# An antibody Fv against a Pseudoalteromonas HPt domain-containing protein

Target, the HPt domain-containing protein: MEDMVIDEDALLGMKSLLGEHFNDTLDFCYNEFDRLNQELKQTINNDNESAIRHAHSLKSNATQFGALSLAEMAKNVEHSLNKGNLDEALTYAALLQTFIDKTKKEIDIWRINS

Starting Fv, numbered sequentially along each chain: VH: QVQLVQSGAEVKKPGASVKVSCKASGYRFTEVTNHWVRQAPGQGLEWIGEFDPQEDYINYNEKFKSKATMTVDTSTNTAYMELSSLRSEDTAVYYCASFVDVPPWFYEAYWGQGTLVTVSS VL: DIQMTQSPSSLSASVGDRVTITCSASSSVSSLYWYQQKPGKAPKLLIYDASRLASGVPSRFSGSGSGTDYTFTISSLQPEDIATYYCQQKHSDGYTFGQGTKVEIK

Co-folded model of the target and the binder:
Amino acid sequence: MEDMVIDEDALLGMKSLLGEHFNDTLDFCYNEFDRLNQELKQTINNDNESAIRHAHSLKSNATQFGALSLAEMAKNVEHSLNKGNLDEALTYAALLQTFIDKTKKEIDIWRINS
Amino acid sequence: QVQLVQSGAEVKKPGASVKVSCKASGYRFTEVTNHWVRQAPGQGLEWIGEFDPQEDYINYNEKFKSKATMTVDTSTNTAYMELSSLRSEDTAVYYCASFVDVPPWFYEAYWGQGTLVTVSS
Amino acid sequence: DIQMTQSPSSLSASVGDRVTITCSASSSVSSLYWYQQKPGKAPKLLIYDASRLASGVPSRFSGSGSGTDYTFTISSLQPEDIATYYCQQKHSDGYTFGQGTKVEIK
């Protein structure tokens, strides 16, 4: 079982910027990870432009909260779709939910300990 | 503590250039969209442009596209704005700012203290 | 090209008065913000998305409006509210500020 790479300085930065809204906003972000992955899976085979947008949004949201392993996987999906390599994109996209679930767990460990 | 600290006041002659710095503490410029804004003495606020180092994105107000150059050093977390070919109408306080928009319910704006640039013959 | 027109340019009111400032755009805007700027200080965000208070902003400040016409209200003016107030809009090409409204106490 591989741990997700988390940029704790990005999380601390977001905590500083968001103040008392940090935990609620992070919880919303967790739900956004799931929603964007669901929309990506719904569009990846039939609406390339939408799938690219969903992968990009997932990468951006993950990066904002220091979820580096998730952001890299979303970047790989986005990049593969931009090249028109659907098989490669599907390979990366198949890993996204596992990365999302592990990312939430690792960030929650950081939240408890901080 | 979230803070933007700008370089000190500058006095320049027409035709010169100036480079204003803005250092962020408590967060990184790569985490937010960042802006430069100016305010001439006794006048309103004027948006110069925005930059997002994470996306390697820069967008200038068309009025300032040939006047201002925005750069960022992510290793020192310091943004710069260079103004070229200064004229007396470029005399203003120049602000850096970070506009933090995290949907659905968070928006905040953080501002530097401002840097007065005076252009006089 | 979107223009923002604030009214009035300045006003003078007594402590406890209701103060209203309007901001009109030349075309429909996507996001509207209100800032307070005190002399010698950087602007401070009060209202975002036309009507939502920023963190730590007193409830006497409020905003409303949609489309091209927006209103900012101070329900009971306080001495510390002496400032210039700006609307700001976000649009596809960037950001535009209104010209400002200077608020003074009689």

All structures and outcomes here were computational predictions, and none was confirmed by experiment.

## The CDR-H2 edge and CDR-H3

The first candidate carried heavy p.Gln54Ser + p.Glu55Ser + p.Trp105Ser. Gln54 had rested on target Thr63, and Glu55 had grazed target His56, Lys59 and Ser60. Trp105 had lain against target Asp24 and hydrogen-bonded to target Thr25. With these mutations, predicted binding fell below that of the starting design, which remained the reference. No reliable pose emerged; the serines were perhaps too short to replace those contacts.

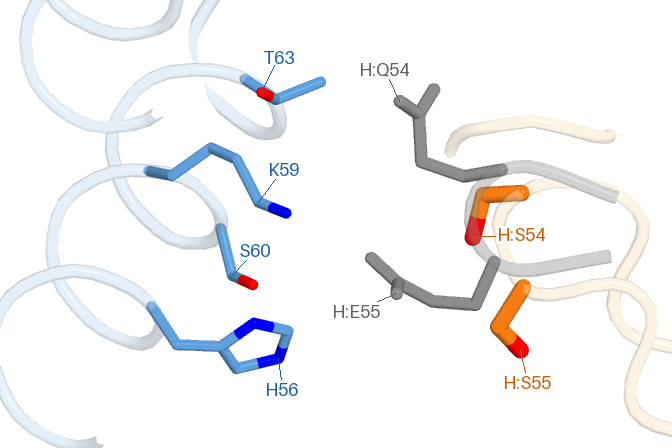
Heavy p.Gln54Ser + p.Glu55Ser, with old side chains gray, new ones orange, and target His56, Lys59, Ser60 and Thr63 blue. These views use one predicted model apiece and draw its polar contacts as dashes; the description keeps to bonds found in a majority of the models.

Next came heavy p.Phe106Tyr + p.Tyr110Arg with light p.Ser55Glu. Phe106 had contacted target Leu18 and His21, Tyr110 had packed against target Leu17 and hydrogen-bonded to its backbone, and light Ser55 had no steady partner. These mutations would probably compromise binding. The pose was uncertain, though added polarity beside the target's leucines was a plausible cost.

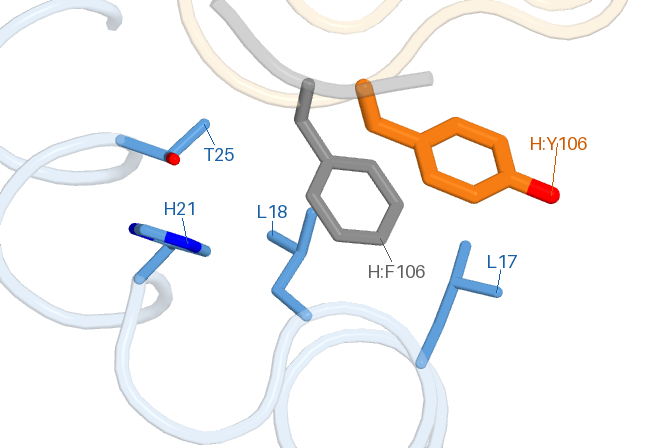
Heavy p.Phe106Tyr near target Leu17, Leu18, His21 and Thr25.

Heavy p.Val102Ala shortened a side chain wedged against target Leu18, Thr25 and Phe65. Once it was made, the modelled interaction strengthened, and this candidate became the reference. Ala102 only brushed target Leu18 and Thr25, but heavy Pro103 gained contact with target Phe28. Removing bulk may have let the loop settle more comfortably.

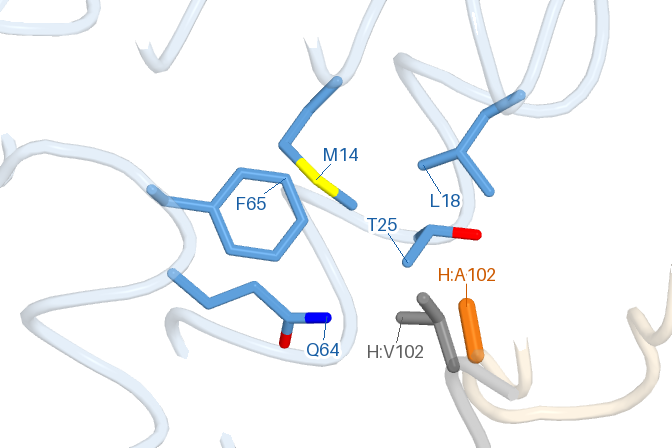
Heavy p.Val102Ala among target Met14, Leu18, Thr25, Gln64 and Phe65.

Heavy p.Phe106Leu replaced the ring lying against target Leu18 and His21. Predicted binding was far weaker than the reference's, and no dependable pose remained. In this version of the loop, leucine apparently could not stand in for the broader ring.

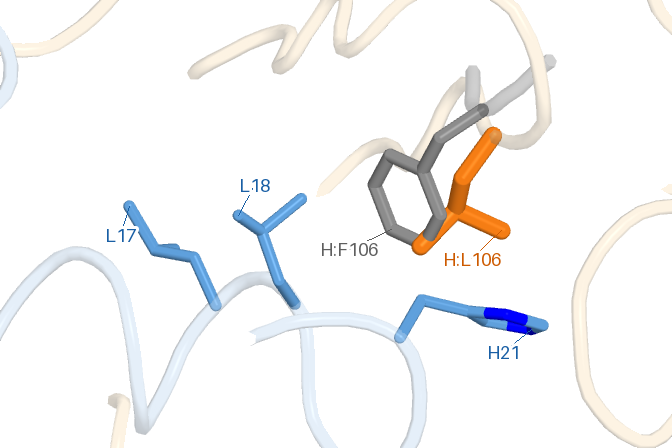
Heavy p.Phe106Leu beside target Leu17, Leu18 and His21.

## CDR-H1 and its neighbouring loops

Another candidate combined heavy p.Glu31Leu + p.Phe106Leu with light p.Ala54Glu. Glu31 had touched target Ala10 and Gly13, Phe106 target Leu18 and His21, and light Ala54 nothing consistently. Swapped into the reference, the set impaired predicted binding. Leu31 additionally reached target Met14 and Leu17, but Leu106 and light Glu54 had no stable contacts, and heavy Tyr27 lost target Gly13. The losses may have outweighed the gain.

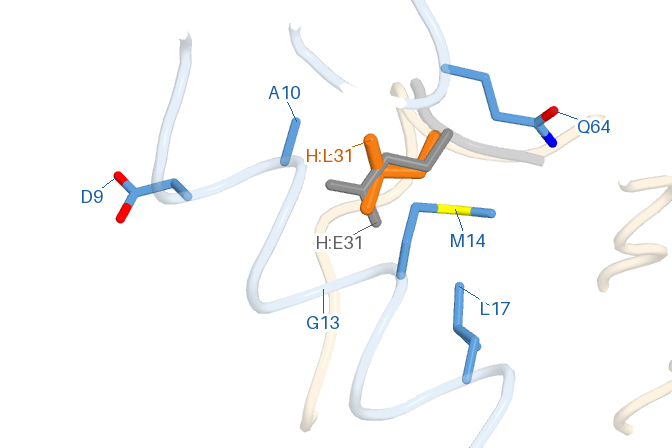
Heavy p.Glu31Leu near target Ala10, Gly13, Met14, Leu17 and Gln64.

Heavy p.Gln54Asn + p.Glu108Ile altered one residue resting on target Thr63 and another with no lasting target contact. The verdict was a probable large impairment. The complex could not be placed confidently, and the former contacts did not explain so steep a drop.

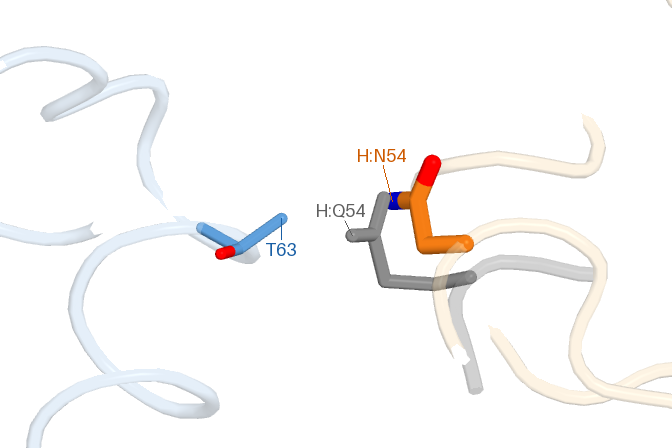
Heavy p.Gln54Asn beside target Thr63.

Heavy p.Glu31Leu + p.Pro103Ala + p.Tyr107Leu followed. Glu31 had contacted target Ala10 and Gly13, Pro103 had met target Phe28 and made a backbone hydrogen bond to target Thr25, and Tyr107 had no steady partner. With all three applied, predicted binding was greatly enhanced, and this became the reference.

Leu31 now covered target Ala10, Gly13, Met14, Leu17 and Gln64, with a backbone hydrogen bond to the last. Ala103 sat against target Thr25 and Phe28, while Leu107 stayed uninvolved. Heavy Ala102 picked up target Phe65, and heavy Trp105 gained target Asp24 and Phe28. Leucine plausibly suited a largely nonpolar patch better than a charged glutamate, and losing proline may have relaxed CDR-H3, but no single mutation could be credited.

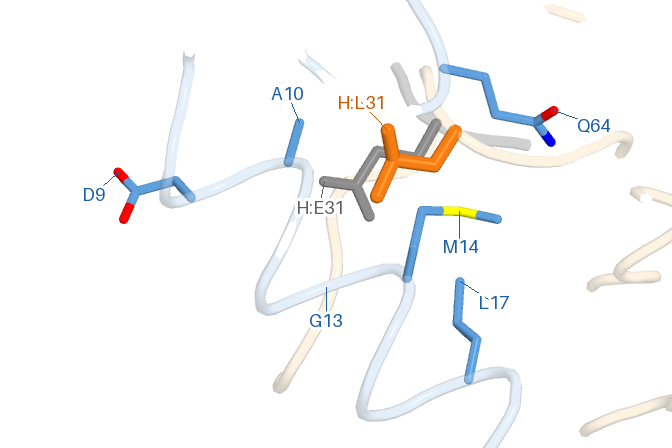
Heavy p.Glu31Leu against target Ala10, Gly13, Met14, Leu17 and Gln64.

Heavy p.Leu31Met then changed only the residue spanning that patch, from target Ala10 to Leu17 and Gln64. This mutation would probably weaken binding. Met31 kept the backbone hydrogen bond but stopped packing against target Leu17 and Gln64, and heavy Tyr27 lost target Gly13. Hydrophobicity alone seemed insufficient: branched leucine likely filled the site better than slender methionine.

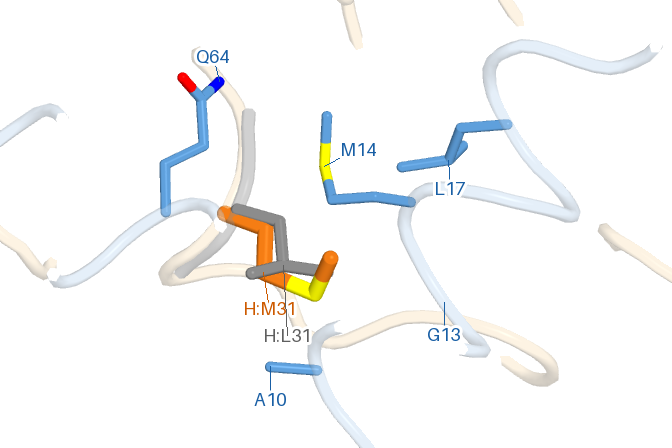
Heavy p.Leu31Met near target Ala10, Gly13, Met14, Leu17 and Gln64.

## CDR-H3 and the rim of the interface

Heavy p.Ala102Lys + p.Pro104Glu put charges where alanine had touched target Phe65 and proline target Phe28. Once both were made, the modelled interaction was severely undermined. Lys102 lay against target Gln64 instead, and Glu104 found no steady partner. Heavy Trp105 traded target Asp24 for Thr25, which heavy Ala103 lost. Charged side chains probably made poor replacements for nonpolar packing on the two aromatic rings.

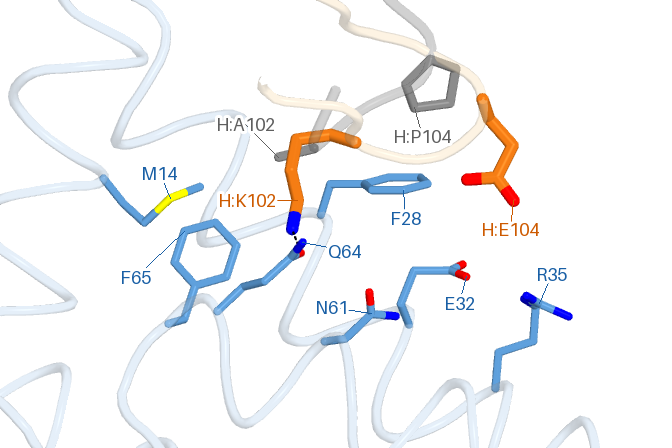
Heavy p.Ala102Lys + p.Pro104Glu, with target residues including Phe28, Gln64 and Phe65.

Heavy p.Gln54Asn + p.Phe106Leu revisited the residues contacting target Thr63 and target Leu18 and His21, respectively. Binding was predicted to exceed that of the reference, so both mutations were carried forward. Asn54 merely skimmed target Ser60 and Thr63, Leu106 retained both of phenylalanine's partners, and light Ser55 gained a hydrogen bond to target His21.

Both mutations had appeared in weaker candidates, p.Phe106Leu even on its own. The intervening changes at heavy 103 and 107 may have reshaped the loop to accommodate leucine, although Asn54 could also have contributed. A mutation's effect evidently depended on its surroundings.

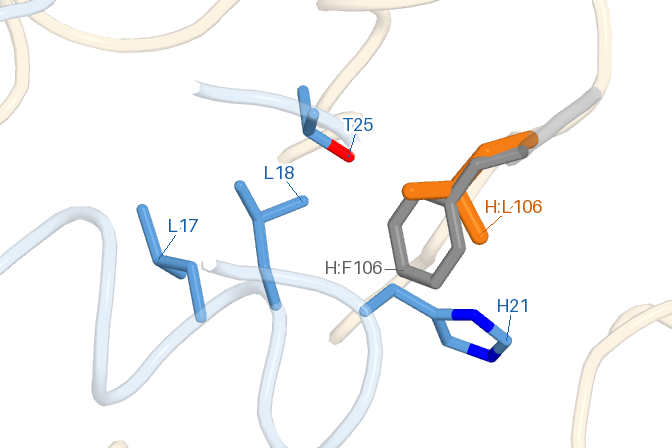
Heavy p.Phe106Leu beside target Leu17, Leu18, His21 and Thr25.

Heavy p.Arg28Ser with light p.Ser31Lys changed two residues lacking steady target contacts, although Arg28 had formed a salt bridge with target Asp7 in the starting design. The pair left predicted binding essentially unaltered, and the reference stood. Neither replacement engaged the target, suggesting that both positions lay outside the working interface.

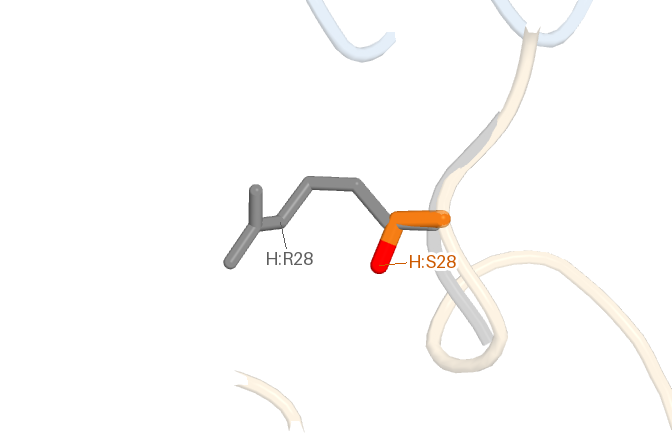
Heavy p.Arg28Ser, with no target residue close enough to be drawn.

## Around target Leu17 and Leu18

In heavy p.Gly26Thr + p.Tyr27Ser + p.Ala102Glu, the outgoing glycine had grazed target Gly13 and Ser16, the tyrosine had covered target Gly13 and Leu17, and the alanine had met target Phe65. The prediction was a large impairment, without a trustworthy pose. Removing the ring or burying a charge could each have been costly.

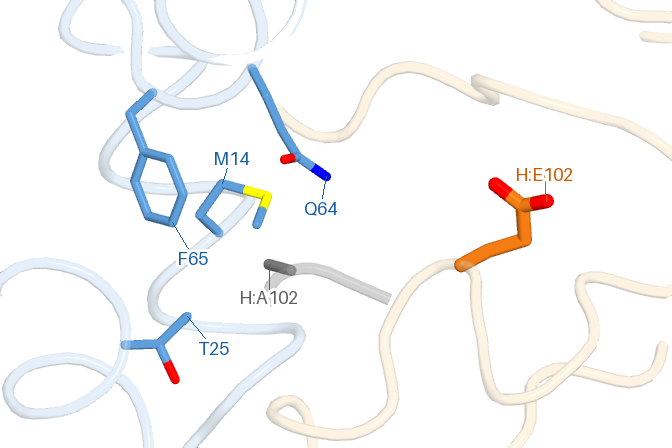
Heavy p.Ala102Glu, laid onto the reference pose, near target Met14, Thr25, Gln64 and Phe65.

Heavy p.Val100Phe enlarged a residue nestled against target Leu17 and Leu18. With it applied, predicted binding was sharply reduced, and no convincing pose was found. A space that suited valine was probably too tight for an aromatic ring.

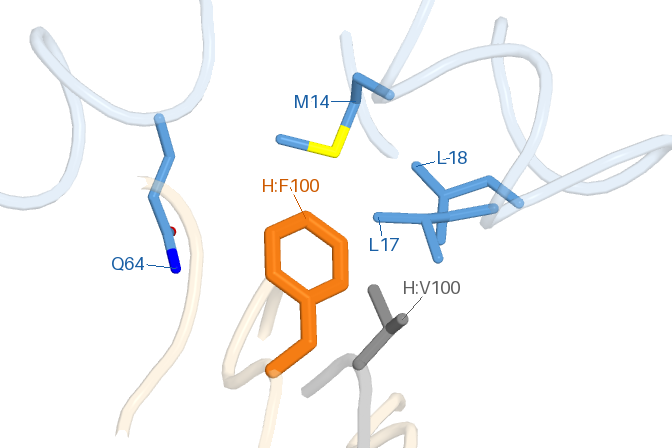
Heavy p.Val100Phe near target Met14, Leu17, Leu18 and Gln64.

Heavy p.Tyr27Lys + p.Ala103Val + p.Leu106Ile changed the partners of target Gly13 and Leu17, of target Phe28, and of target Leu18 and His21, respectively. These mutations would probably compromise binding heavily. With the pose unresolved, either the charge at 27 or branching close to the CDR-H3 backbone might have been responsible.

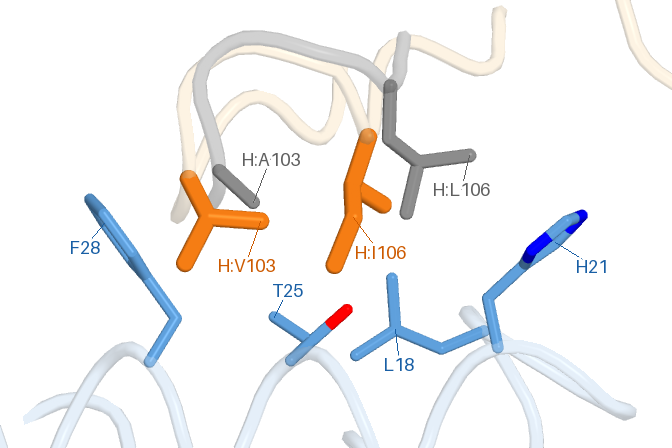
Heavy p.Ala103Val + p.Leu106Ile, laid onto the reference pose, near target Leu18, His21, Thr25 and Phe28.

Heavy p.Tyr27Trp + p.Leu106Ala + p.Tyr110Glu replaced two tyrosines that touched target Leu17, one also hydrogen-bonding to its backbone, and the leucine against target Leu18 and His21. Once these were made, the modelled interaction was greatly weakened and its geometry uncertain. Shrinking 106 and charging 110 likely stripped nonpolar cover from the target's leucines; tryptophan's own effect could not be separated.

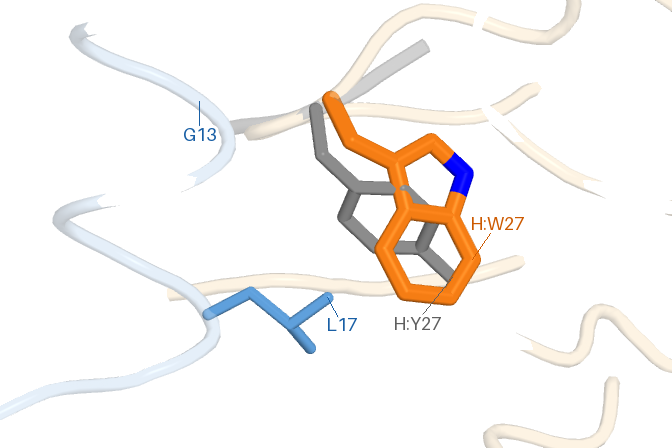
Heavy p.Tyr27Trp beside target Gly13 and Leu17.

## The whole interface

The best design carried heavy p.Glu31Leu + p.Gln54Asn + p.Val102Ala + p.Pro103Ala + p.Phe106Leu + p.Tyr107Leu, with the light chain unchanged. It had a confidently modelled interface and was predicted to bind far better than the start.

Its sequence was: VH: QVQLVQSGAEVKKPGASVKVSCKASGYRFTLVTNHWVRQAPGQGLEWIGEFDPNEDYINYNEKFKSKATMTVDTSTNTAYMELSSLRSEDTAVYYCASFVDAAPWLLEAYWGQGTLVTVSS VL: DIQMTQSPSSLSASVGDRVTITCSASSSVSSLYWYQQKPGKAPKLLIYDASRLASGVPSRFSGSGSGTDYTFTISSLQPEDIATYYCQQKHSDGYTFGQGTKVEIK

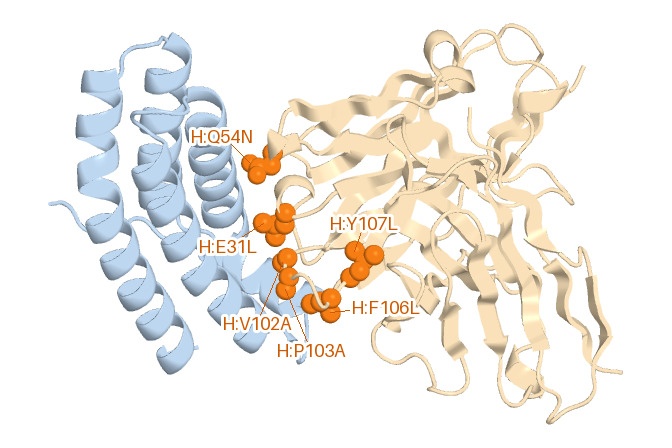
The final complex, with the target pale blue, the binder pale orange and side chains differing from the start as orange spheres.

The predictions favored close nonpolar packing on the target's helices. Target Leu17 was the hub, surrounded by heavy Val2, Tyr27, Leu31, Val100 and Tyr110, with leucine preferred to methionine at 31 and valine to phenylalanine at 100. Target Phe65 and Phe28 were best met by compact, uncharged heavy Ala102, Ala103 and Pro104, with heavy Trp105 spanning target Asp24 and Phe28. Target Leu18 and His21 called for a sizeable hydrophobe at heavy 106: phenylalanine in the earlier loop, leucine in the final context.

Hydrogen bonds complemented this packing, linking heavy Glu55 to target His56 and Ser60, light Ser55 to target His21, the heavy Leu31 backbone to target Gln64, and heavy Tyr110 to the target Leu17 backbone. The predictions argued against extra bulk at heavy 100 or 102 and, though only from combined mutations, against charges at heavy 27, 102, 104 or 110.